An antibody against the RNase III domain of ribonuclease 3 from Syntrophobacter fumaroxidans faces a mixed surface. At this site, hydrophobic side chains on helices lie beside charged and polar groups, so a binder must cover the former without stripping water from the latter and leaving them unpaired.

Target sequence: LEALQNLLGYRFGDEGLLHRALVHRSYLHENPHLDEKDNETLEFLGDAVLGLAISHFLLEQFPDYNEGELSRLRSAIVNERELTRIAVELNLGEYLLLGKGEEMTGGRRKASLLADSLEALLASIYLDGG

Starting antibody Fv: VH: QVQLQESGPGLVKPSETLSLTCTVSGFTSFLYVLHWVRQAPGKGLEWLGVIIASGVTEYNTPFTSRLTISVDTSKNQFSLKLSSVTAADTAVYYCARQVKGHFAHWGQGTLVTVSS VL: EIVLTQSPDFQSVTPKEKVTITCRASQSVSKSLHWYQQKPDQSPKLLIKHASQSASGIPSRFSGSGSGTDFTLTINSLEAEDAATYYCQQNYKDPSTFGQGTKLEIK

Predicted structure:
């Protein structure tokens, strides 16, 4: 996890948040005795954090666009394809905790898993730093 | 420090496609607004178009049928293609990065001459 | 399209003098007007952003003012290195547009 923090340029105060962002539900499904949470609710928060950050960016860059135009731009930026591309650049797939079934079906390279995990990671950074 | 560098052929034949690349260094954000601007010899600055984030583009009206702006974000490279060029397209071409609504960073510019 | 008209087109000036360049927009651009300096064979350099805010590293002799349709770039106590062409730019509405330029030369 040290290498991932170096790639991010961010050092966690609570490394438990970083760990949780990397836990896919398939891992916990196959390890039911673990008292851990998966990253799904972090993904939920991360979607809001990303939306806020992008909306603020667009408002600053395009102060005269109407709401419809800003929403269209935000949708073009905040999508699975783009989030997956960033997750690949961070090599995020190597750090995911997956169940064996998900591992065997290529889960580390699945666009949806990579995008969701990036959103969860953004949420963990937000919670750790405020 | 952010640096932009335009590159491409300096000479293009009439009716062919002008193709340029803008390479961005010293910057690793996936959030960007990048413009192309040109300047004919002895003339003023003319805005061509913009690309935002993952590929949303807007083009100046005279160019909408001929201009394509695109990006390869894995290489931090932005491309401009202008088809069916004439001598009127001879200019220095700049890429410029927008920060908070203004063009904070400009490339050095590259002269493209359209001639037989 | 928002047309920006600069005045004057050209001015020959003596060092240490105050220089005023105006930019008039065909419709309001609020404060979304920026000033650039371009020396021969160089790319434009941002001087003033949002009508009146100095860009980083710009000498204090450069100042801007205005809002809406009428804007002014002022150079207090002109220096020889200020010989250049100056452009205003609006980025309020697409297409973004530039003034025709004002060339300053030193006497």
């Amino acid at each position: 996890l040290e290498a991932l923090q170096n790639l991010l340029g961010y050092r966690f105060g609570d490394e438990g948040l970083l760990h949780r962002a990397l836990v896919h539900r398939s891992y916990l499904h196959e390890n039911p005795h673990l008292d851990e949470k998966d990253n799904e609710t972090l993904e939920f928060l991360g979607d809001a954090v990303l939306g806020l950050a992008i909306s603020h960016f667009l408002l600053e860059q395009f102060p005269d666009y109407n709401e419809g135009e800003l929403s269209r731009l935000r949708s073009a930026i905040v999508n699975e394809r783009e989030l997956t591309r960033i997750a690949v650049e961070l090599n995020l797939g190597e750090y995911l905790l997956l169940g064996k079934g998900e591992e065997m079906t290529g889960g580390r390279r699945k666009a949806s898993l990579l995008a969701d995990s990036l959103e969860a990671l953004l949420a963990s950074i937000y919670l750790d730093g405020g | 420090q952010v640096q932009l560098q335009e590159s491409g052929p300096g000479l293009v034949k009439p009716s062919e496609t002008l193709s340029l690349t803008c390479t961005v260094s010293g910057f690793t954000s996936f959030l960007y607004v990048l413009h192309w601007v040109r300047q004919a010899p002895g003339k003023g600055l003319e805005w061509l178009g913009v690309i935002i984030a993952s590929g949303v583009t807007e083009y100046n009206t005279p160019f909408t049928s001929r201009l394509t702006i695109s990006v390869d974000t894995s290489k931090n490279q932005f491309s401009l293609k202008l088809s069916s060029v004439t001598a009127a397209d001879t200019a220095v071409y700049y890429c410029a990065r927008q920060v908070k609504g203004h063009f904070a960073h400009w490339g050095q510019g590259t002269l493209v001459t359209v001639s037989s | 399209e928002i047309v920006l008209t600069q005045s004057p087109d050209f001015q020959s000036v003596t060092p240490k003098e105050k220089v005023t360049i105006t930019c008039r927009a065909s419709q309001s651009v609020s404060k979304s007007l920026h000033w650039y300096q371009q020396k021969p064979d160089q790319s434009p350099k941002l001087l003033i952003k949002h009508a009146s805010q100095s860009a980083s590293g710009i000498p204090s002799r450069f100042s801007g003012s205005g809002s809406g349709t009428d804007f002014t770039l002022t150079i207090n106590s002109l220096e020889a290195e200020d010989a250049a062409t100056y452009y205003c730019q609006q980025n309020y509405k697409d297409p973004s547009t530039f003034g025709q330029g004002t060339k300053l030369e030193i006497k």

All structures here are computed, and the effects on binding are estimates drawn from them that no experiment has tested. Residues are numbered sequentially along each chain, with antibody residues marked heavy-chain or light-chain. Each mutant is made from and compared with the working design, the best so far.

Problem: What does heavy-chain L31D, in CDR-H1, do to binding?

Solution: It is predicted to be harmful. Leucine rests against target I54 and F57, whereas the mutant cannot be placed reliably. A charge probably suits these hydrophobic neighbors poorly, and leucine stays.

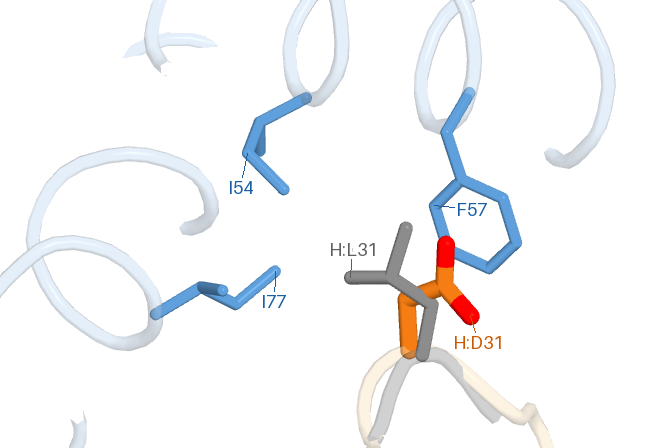
Heavy-chain L31D is overlaid on the earlier design's pose, with the old side chain gray, the new one orange, and target I54, F57 and I77 blue. Throughout, dashed lines are the polar contacts of just the one model drawn; the text counts only contacts that most of the models share.

Problem: How does heavy-chain E58R/light-chain Y92H, in CDR-H2 and CDR-L3, fare?

Solution: The pair is predicted to be helpful, and both substitutions enter the working design. Glutamate has no consistent partner, while arginine lies against target Y65 and hydrogen-bonds to it. Histidine keeps tyrosine's contact with target D64 and adds a hydrogen bond. Either new bond, or both, could explain the gain.

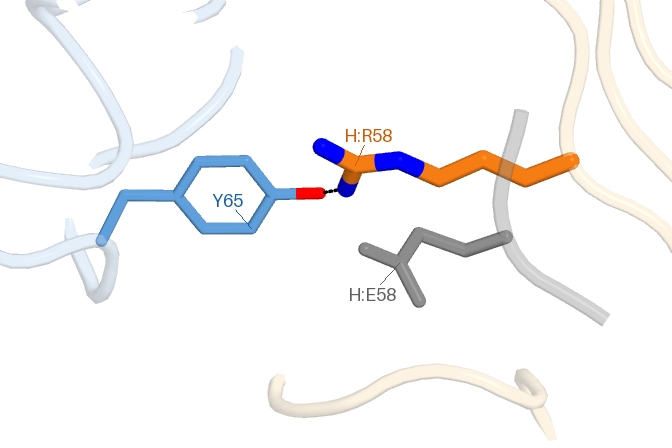
Heavy-chain E58R is shown with target Y65.

Problem: What follows from heavy-chain Q98P/light-chain S32K, in CDR-H3 and CDR-L1?

Solution: Together they are predicted to be harmful, so neither is kept. Glutamine hydrogen-bonds to the backbone and side chain of target Q61, and serine to target D64; the mutant's placement is uncertain. Proline cannot donate hydrogen bonds and lysine is much longer than serine, so either may be responsible.

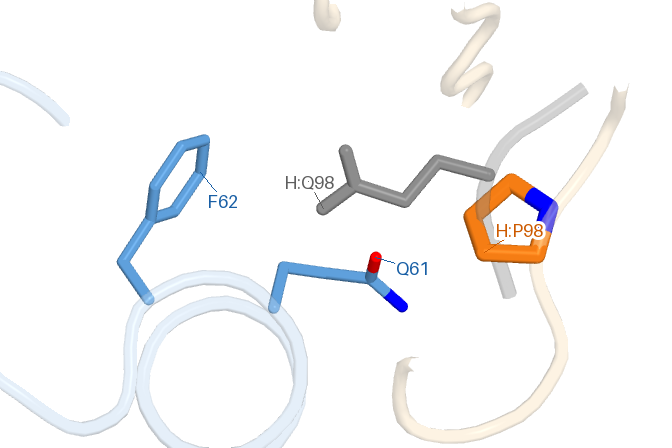
Heavy-chain Q98P appears beside target Q61 and F62.

Problem: Does heavy-chain V33L, in CDR-H1, help or harm?

Solution: Harm is predicted, and valine remains. It nestles among target F57, Q61 and F62, but no dependable binding geometry emerges with leucine. The space may be too tight for an extra carbon.

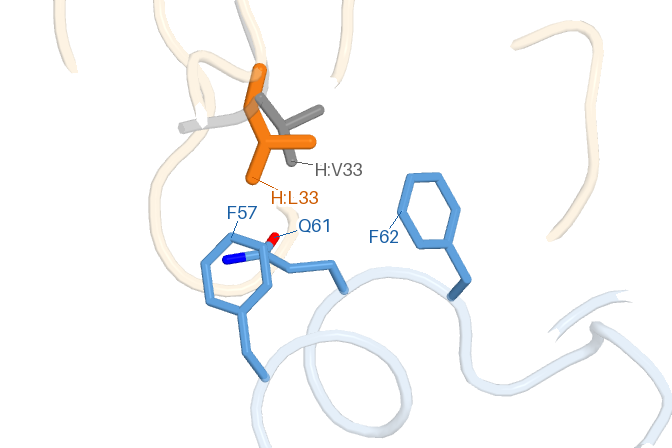
Heavy-chain V33L is drawn with target F57, Q61 and F62.

Problem: What is the effect of heavy-chain G101R, in CDR-H3?

Solution: Arginine is predicted to be harmful and is dropped. The glycine backbone hydrogen-bonds to target Q61, while the mutant complex is too uncertain to read. A large side chain may crowd the interface or reshape the loop.

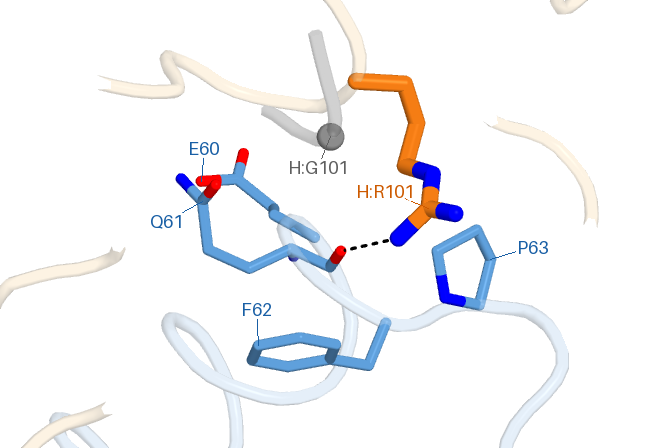
Heavy-chain G101R is shown near target E60, Q61, F62 and P63.

Problem: How does heavy-chain I52Y, in CDR-H2, compare with the working design?

Solution: This substitution is predicted to be harmful. Isoleucine sits against target F62 and L73; with tyrosine, the antibody has no trustworthy placement. The larger, rigid ring probably fits poorly, and isoleucine is retained.

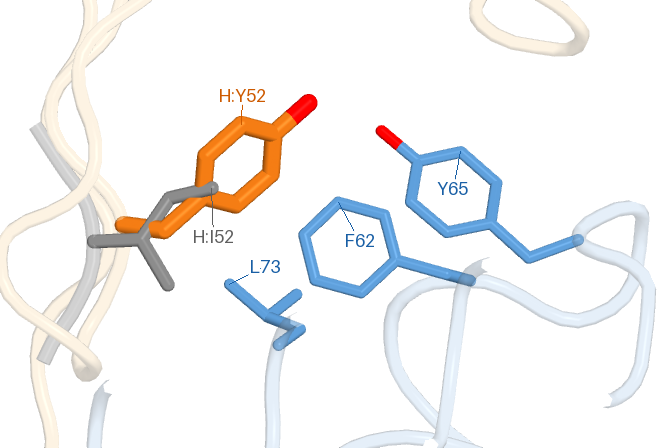
Heavy-chain I52Y is overlaid on the earlier design's pose beside target F62, Y65 and L73.

Problem: What happens with heavy-chain A53R/light-chain D94M, in CDR-H2 and CDR-L3?

Solution: The combination is predicted to be very harmful and is set aside. Alanine contacts target I77 and aspartate only grazes target Y65, but the mutant's contacts cannot be assigned. A bulky charge beside target I77 is a plausible cause, although methionine may contribute.

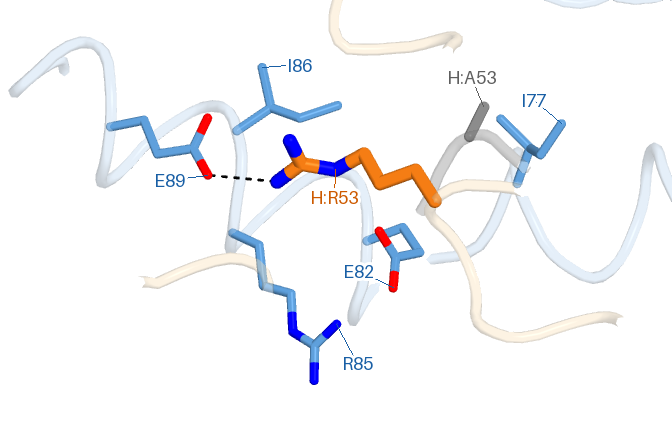
Heavy-chain A53R appears with target I77, E82, R85, I86 and E89.

Problem: What does heavy-chain S54G, in CDR-H2, do?

Solution: Glycine is predicted to be helpful and joins the working design. Serine hydrogen-bonds to the target A76 backbone and touches target E82, whereas glycine only brushes these residues and target I77. Elsewhere, heavy-chain K100 gains contact with target E60. Removing the side chain may let the antibody settle better, outweighing the lost bond.

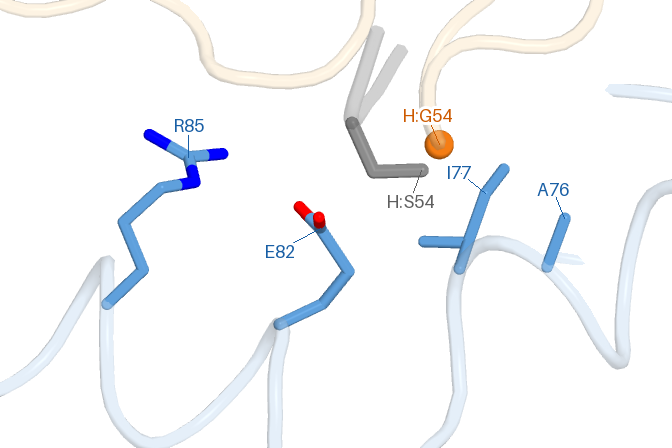
Heavy-chain S54G is drawn with target A76, I77, E82 and R85.

Problem: How does heavy-chain L31I/light-chain S32Y, in CDR-H1 and CDR-L1, fare?

Solution: These substitutions are predicted to be very harmful together, and both are discarded. Leucine now reaches target I54, F57 and I77, but isoleucine misses I77. Tyrosine trades serine's hydrogen bond to target D64 for contact with target P63, and the heavy-chain Q98 backbone loses its bond to target Q61. The damage cannot be assigned to one substitution.

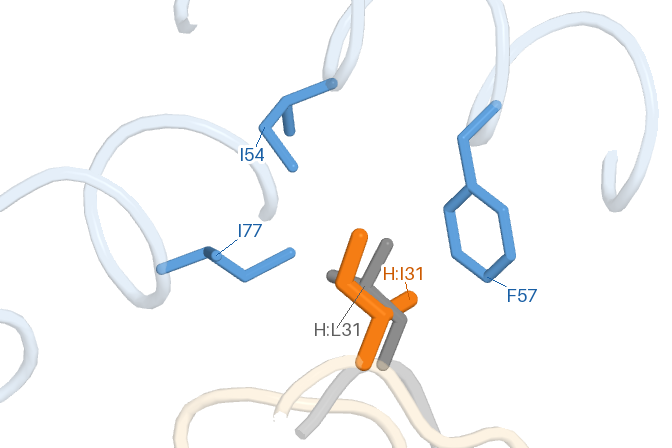
Heavy-chain L31I is shown with target I54, F57 and I77.

Problem: What about heavy-chain L31V on its own?

Solution: Valine is predicted to be harmful, so leucine stays. Of target I54, F57 and I77, it touches only F57, and is probably too short to span the patch. Heavy-chain Q98 also loses its backbone bond to target Q61, and heavy-chain K100 its contact with target E60.

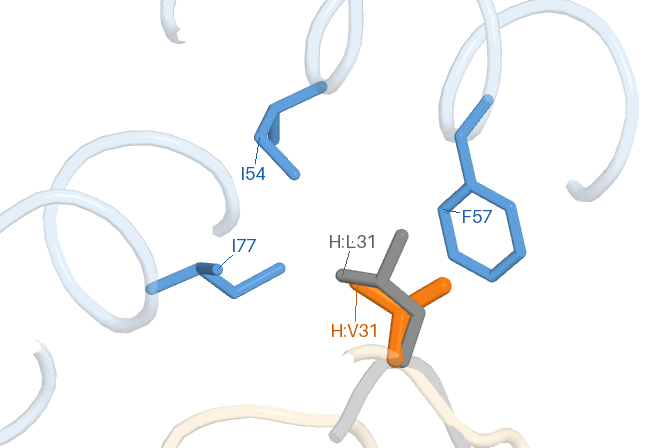
Heavy-chain L31V appears beside target I54, F57 and I77.

Problem: Does heavy-chain K100H, in CDR-H3, help or harm?

Solution: It is predicted to be harmful, and lysine is kept. Both residues lie against target E60 and hydrogen-bond through their backbone to target Q61, and histidine even adds a hydrogen bond to E60. The contacts do not explain the result, though losing a positive charge near glutamate might.

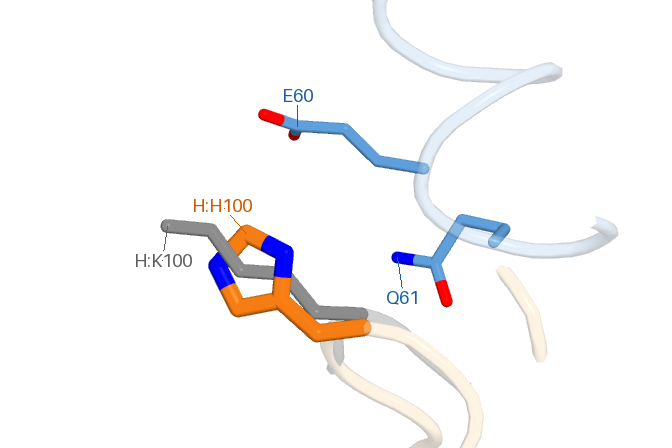
Heavy-chain K100H is drawn with target E60 and Q61.

Problem: What is the effect of heavy-chain L31G?

Solution: A harmful effect is predicted, leaving the working design unchanged. Glycine gives up target I54 and I77 and scarcely reaches F57, while heavy-chain K100 leaves target E60. Heavy-chain F30 picks up target L50 and L83, apparently too little to replace the leucine's packing.

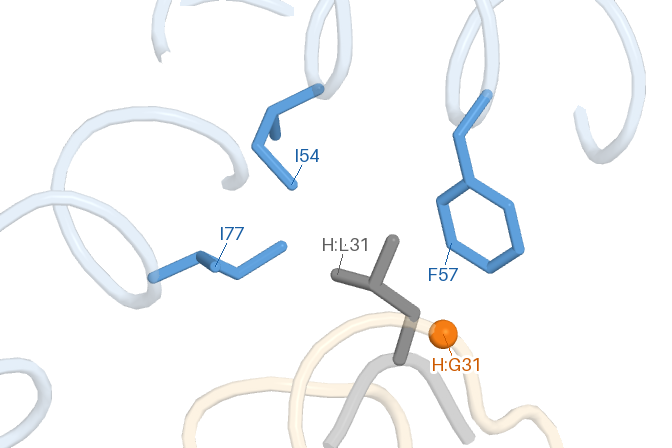
Heavy-chain L31G is shown near target I54, F57 and I77.

Problem: What follows from heavy-chain V56P, in CDR-H2?

Solution: Proline is predicted to be harmful and is not adopted. It keeps valine's contact with target L73 and adds target A76 and I77, so the contacts offer no clear reason. Its ring may constrain the loop unfavorably.

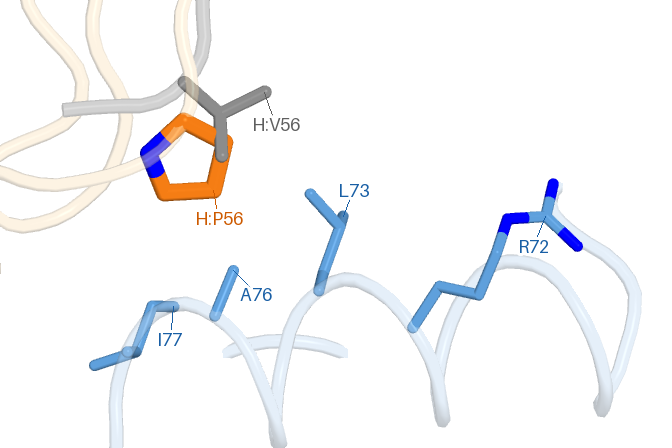
Heavy-chain V56P appears with target R72, L73, A76 and I77.

Problem: How does light-chain N91L, in CDR-L3, compare?

Solution: It is predicted to be helpful and is carried forward. Neither residue consistently touches the target, although heavy-chain F30 gains contact with target E89. With no direct explanation, one possibility is that leucine improves packing within the antibody.

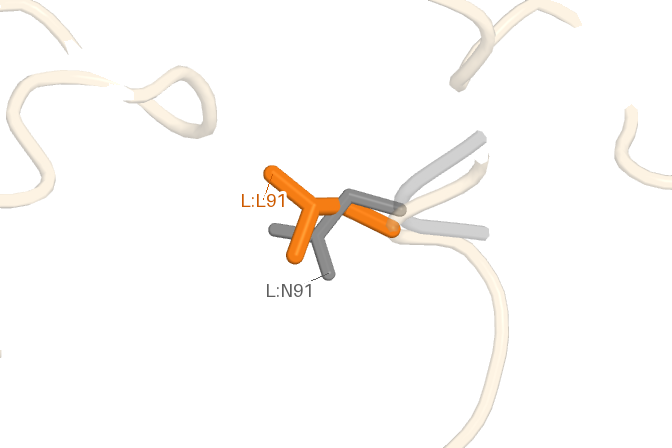
Light-chain N91L is shown with no target residue near enough to draw.

Problem: What happens with light-chain H92L, in CDR-L3?

Solution: The change is predicted to be harmful, so histidine remains. Leucine still touches target D64, but the hydrogen bonds to D64 from this position and light-chain S32 disappear. A new salt bridge from light-chain K93 to target D64 and a backbone bond from heavy-chain S74 to target E89 seem not to compensate.

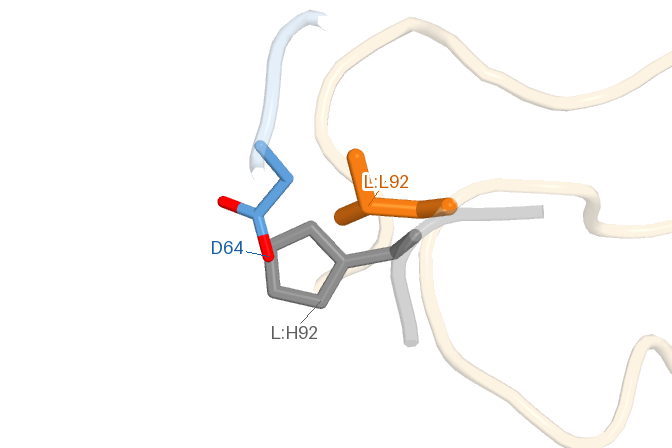
Light-chain H92L is drawn beside target D64.

Problem: What does heavy-chain G54S, which restores the starting residue, do?

Solution: Serine is predicted to be very harmful here, and glycine stays. Where glycine skims the surface, serine presses on target I77 and E82 and hydrogen-bonds to the I77 backbone. Heavy-chain V33 and R58 gain contact with target F57 and Y65 respectively, but heavy-chain F30 and L31 lose target E89 and I77. As before, the side chain may disturb how the neighboring loops sit.

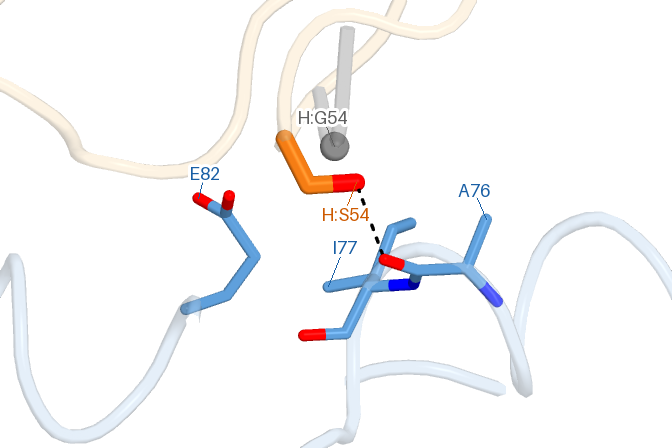
Heavy-chain G54S appears with target A76, I77 and E82.

The best design overall carries heavy-chain E58R/S54G and light-chain N91L/Y92H. It is predicted to bind far better than the start, and its interface is modeled with confidence.

Final sequence: VH: QVQLQESGPGLVKPSETLSLTCTVSGFTSFLYVLHWVRQAPGKGLEWLGVIIAGGVTRYNTPFTSRLTISVDTSKNQFSLKLSSVTAADTAVYYCARQVKGHFAHWGQGTLVTVSS VL: EIVLTQSPDFQSVTPKEKVTITCRASQSVSKSLHWYQQKPDQSPKLLIKHASQSASGIPSRFSGSGSGTDFTLTINSLEAEDAATYYCQQLHKDPSTFGQGTKLEIK

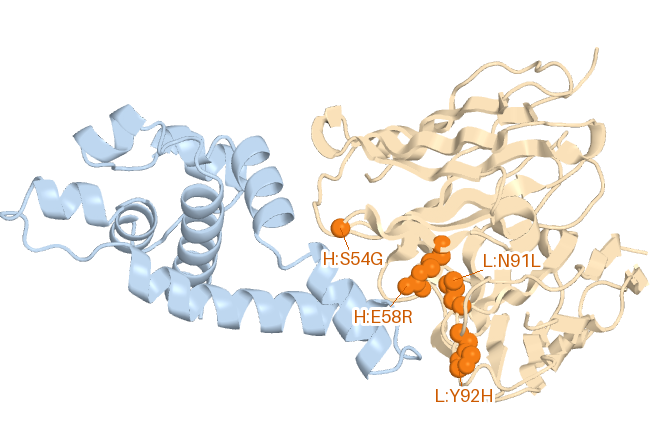
The whole final complex shows the target in pale blue, the antibody in pale orange, and side chains that differ from the start as orange spheres.

For this target, the predictions favor closely sized hydrophobic side chains. Heavy-chain L31 spans target I54, F57 and I77, while heavy-chain V33, I52, A53 and V56 together cover target F62, L73 and I77. Heavy-chain position 54 does better as glycine than as serine. Heavy-chain F30 and T73, never varied, meet the target helix bearing R85, I86 and E89.

The polar part of the site appears to need hydrogen bonds: heavy-chain Q98, K100 and G101 to target Q61, and light-chain S32 and H92 to target D64. Leucine is favored at light-chain 91 without direct contact. Support for heavy-chain R58 is weaker, since it is never tested alone and light-chain D94 is the final partner of target Y65.

The predictions argue against shortening or charging heavy-chain L31, enlarging heavy-chain residues 33, 52 or 101, placing proline at heavy-chain 56, and assuming that an added hydrogen bond means a better design.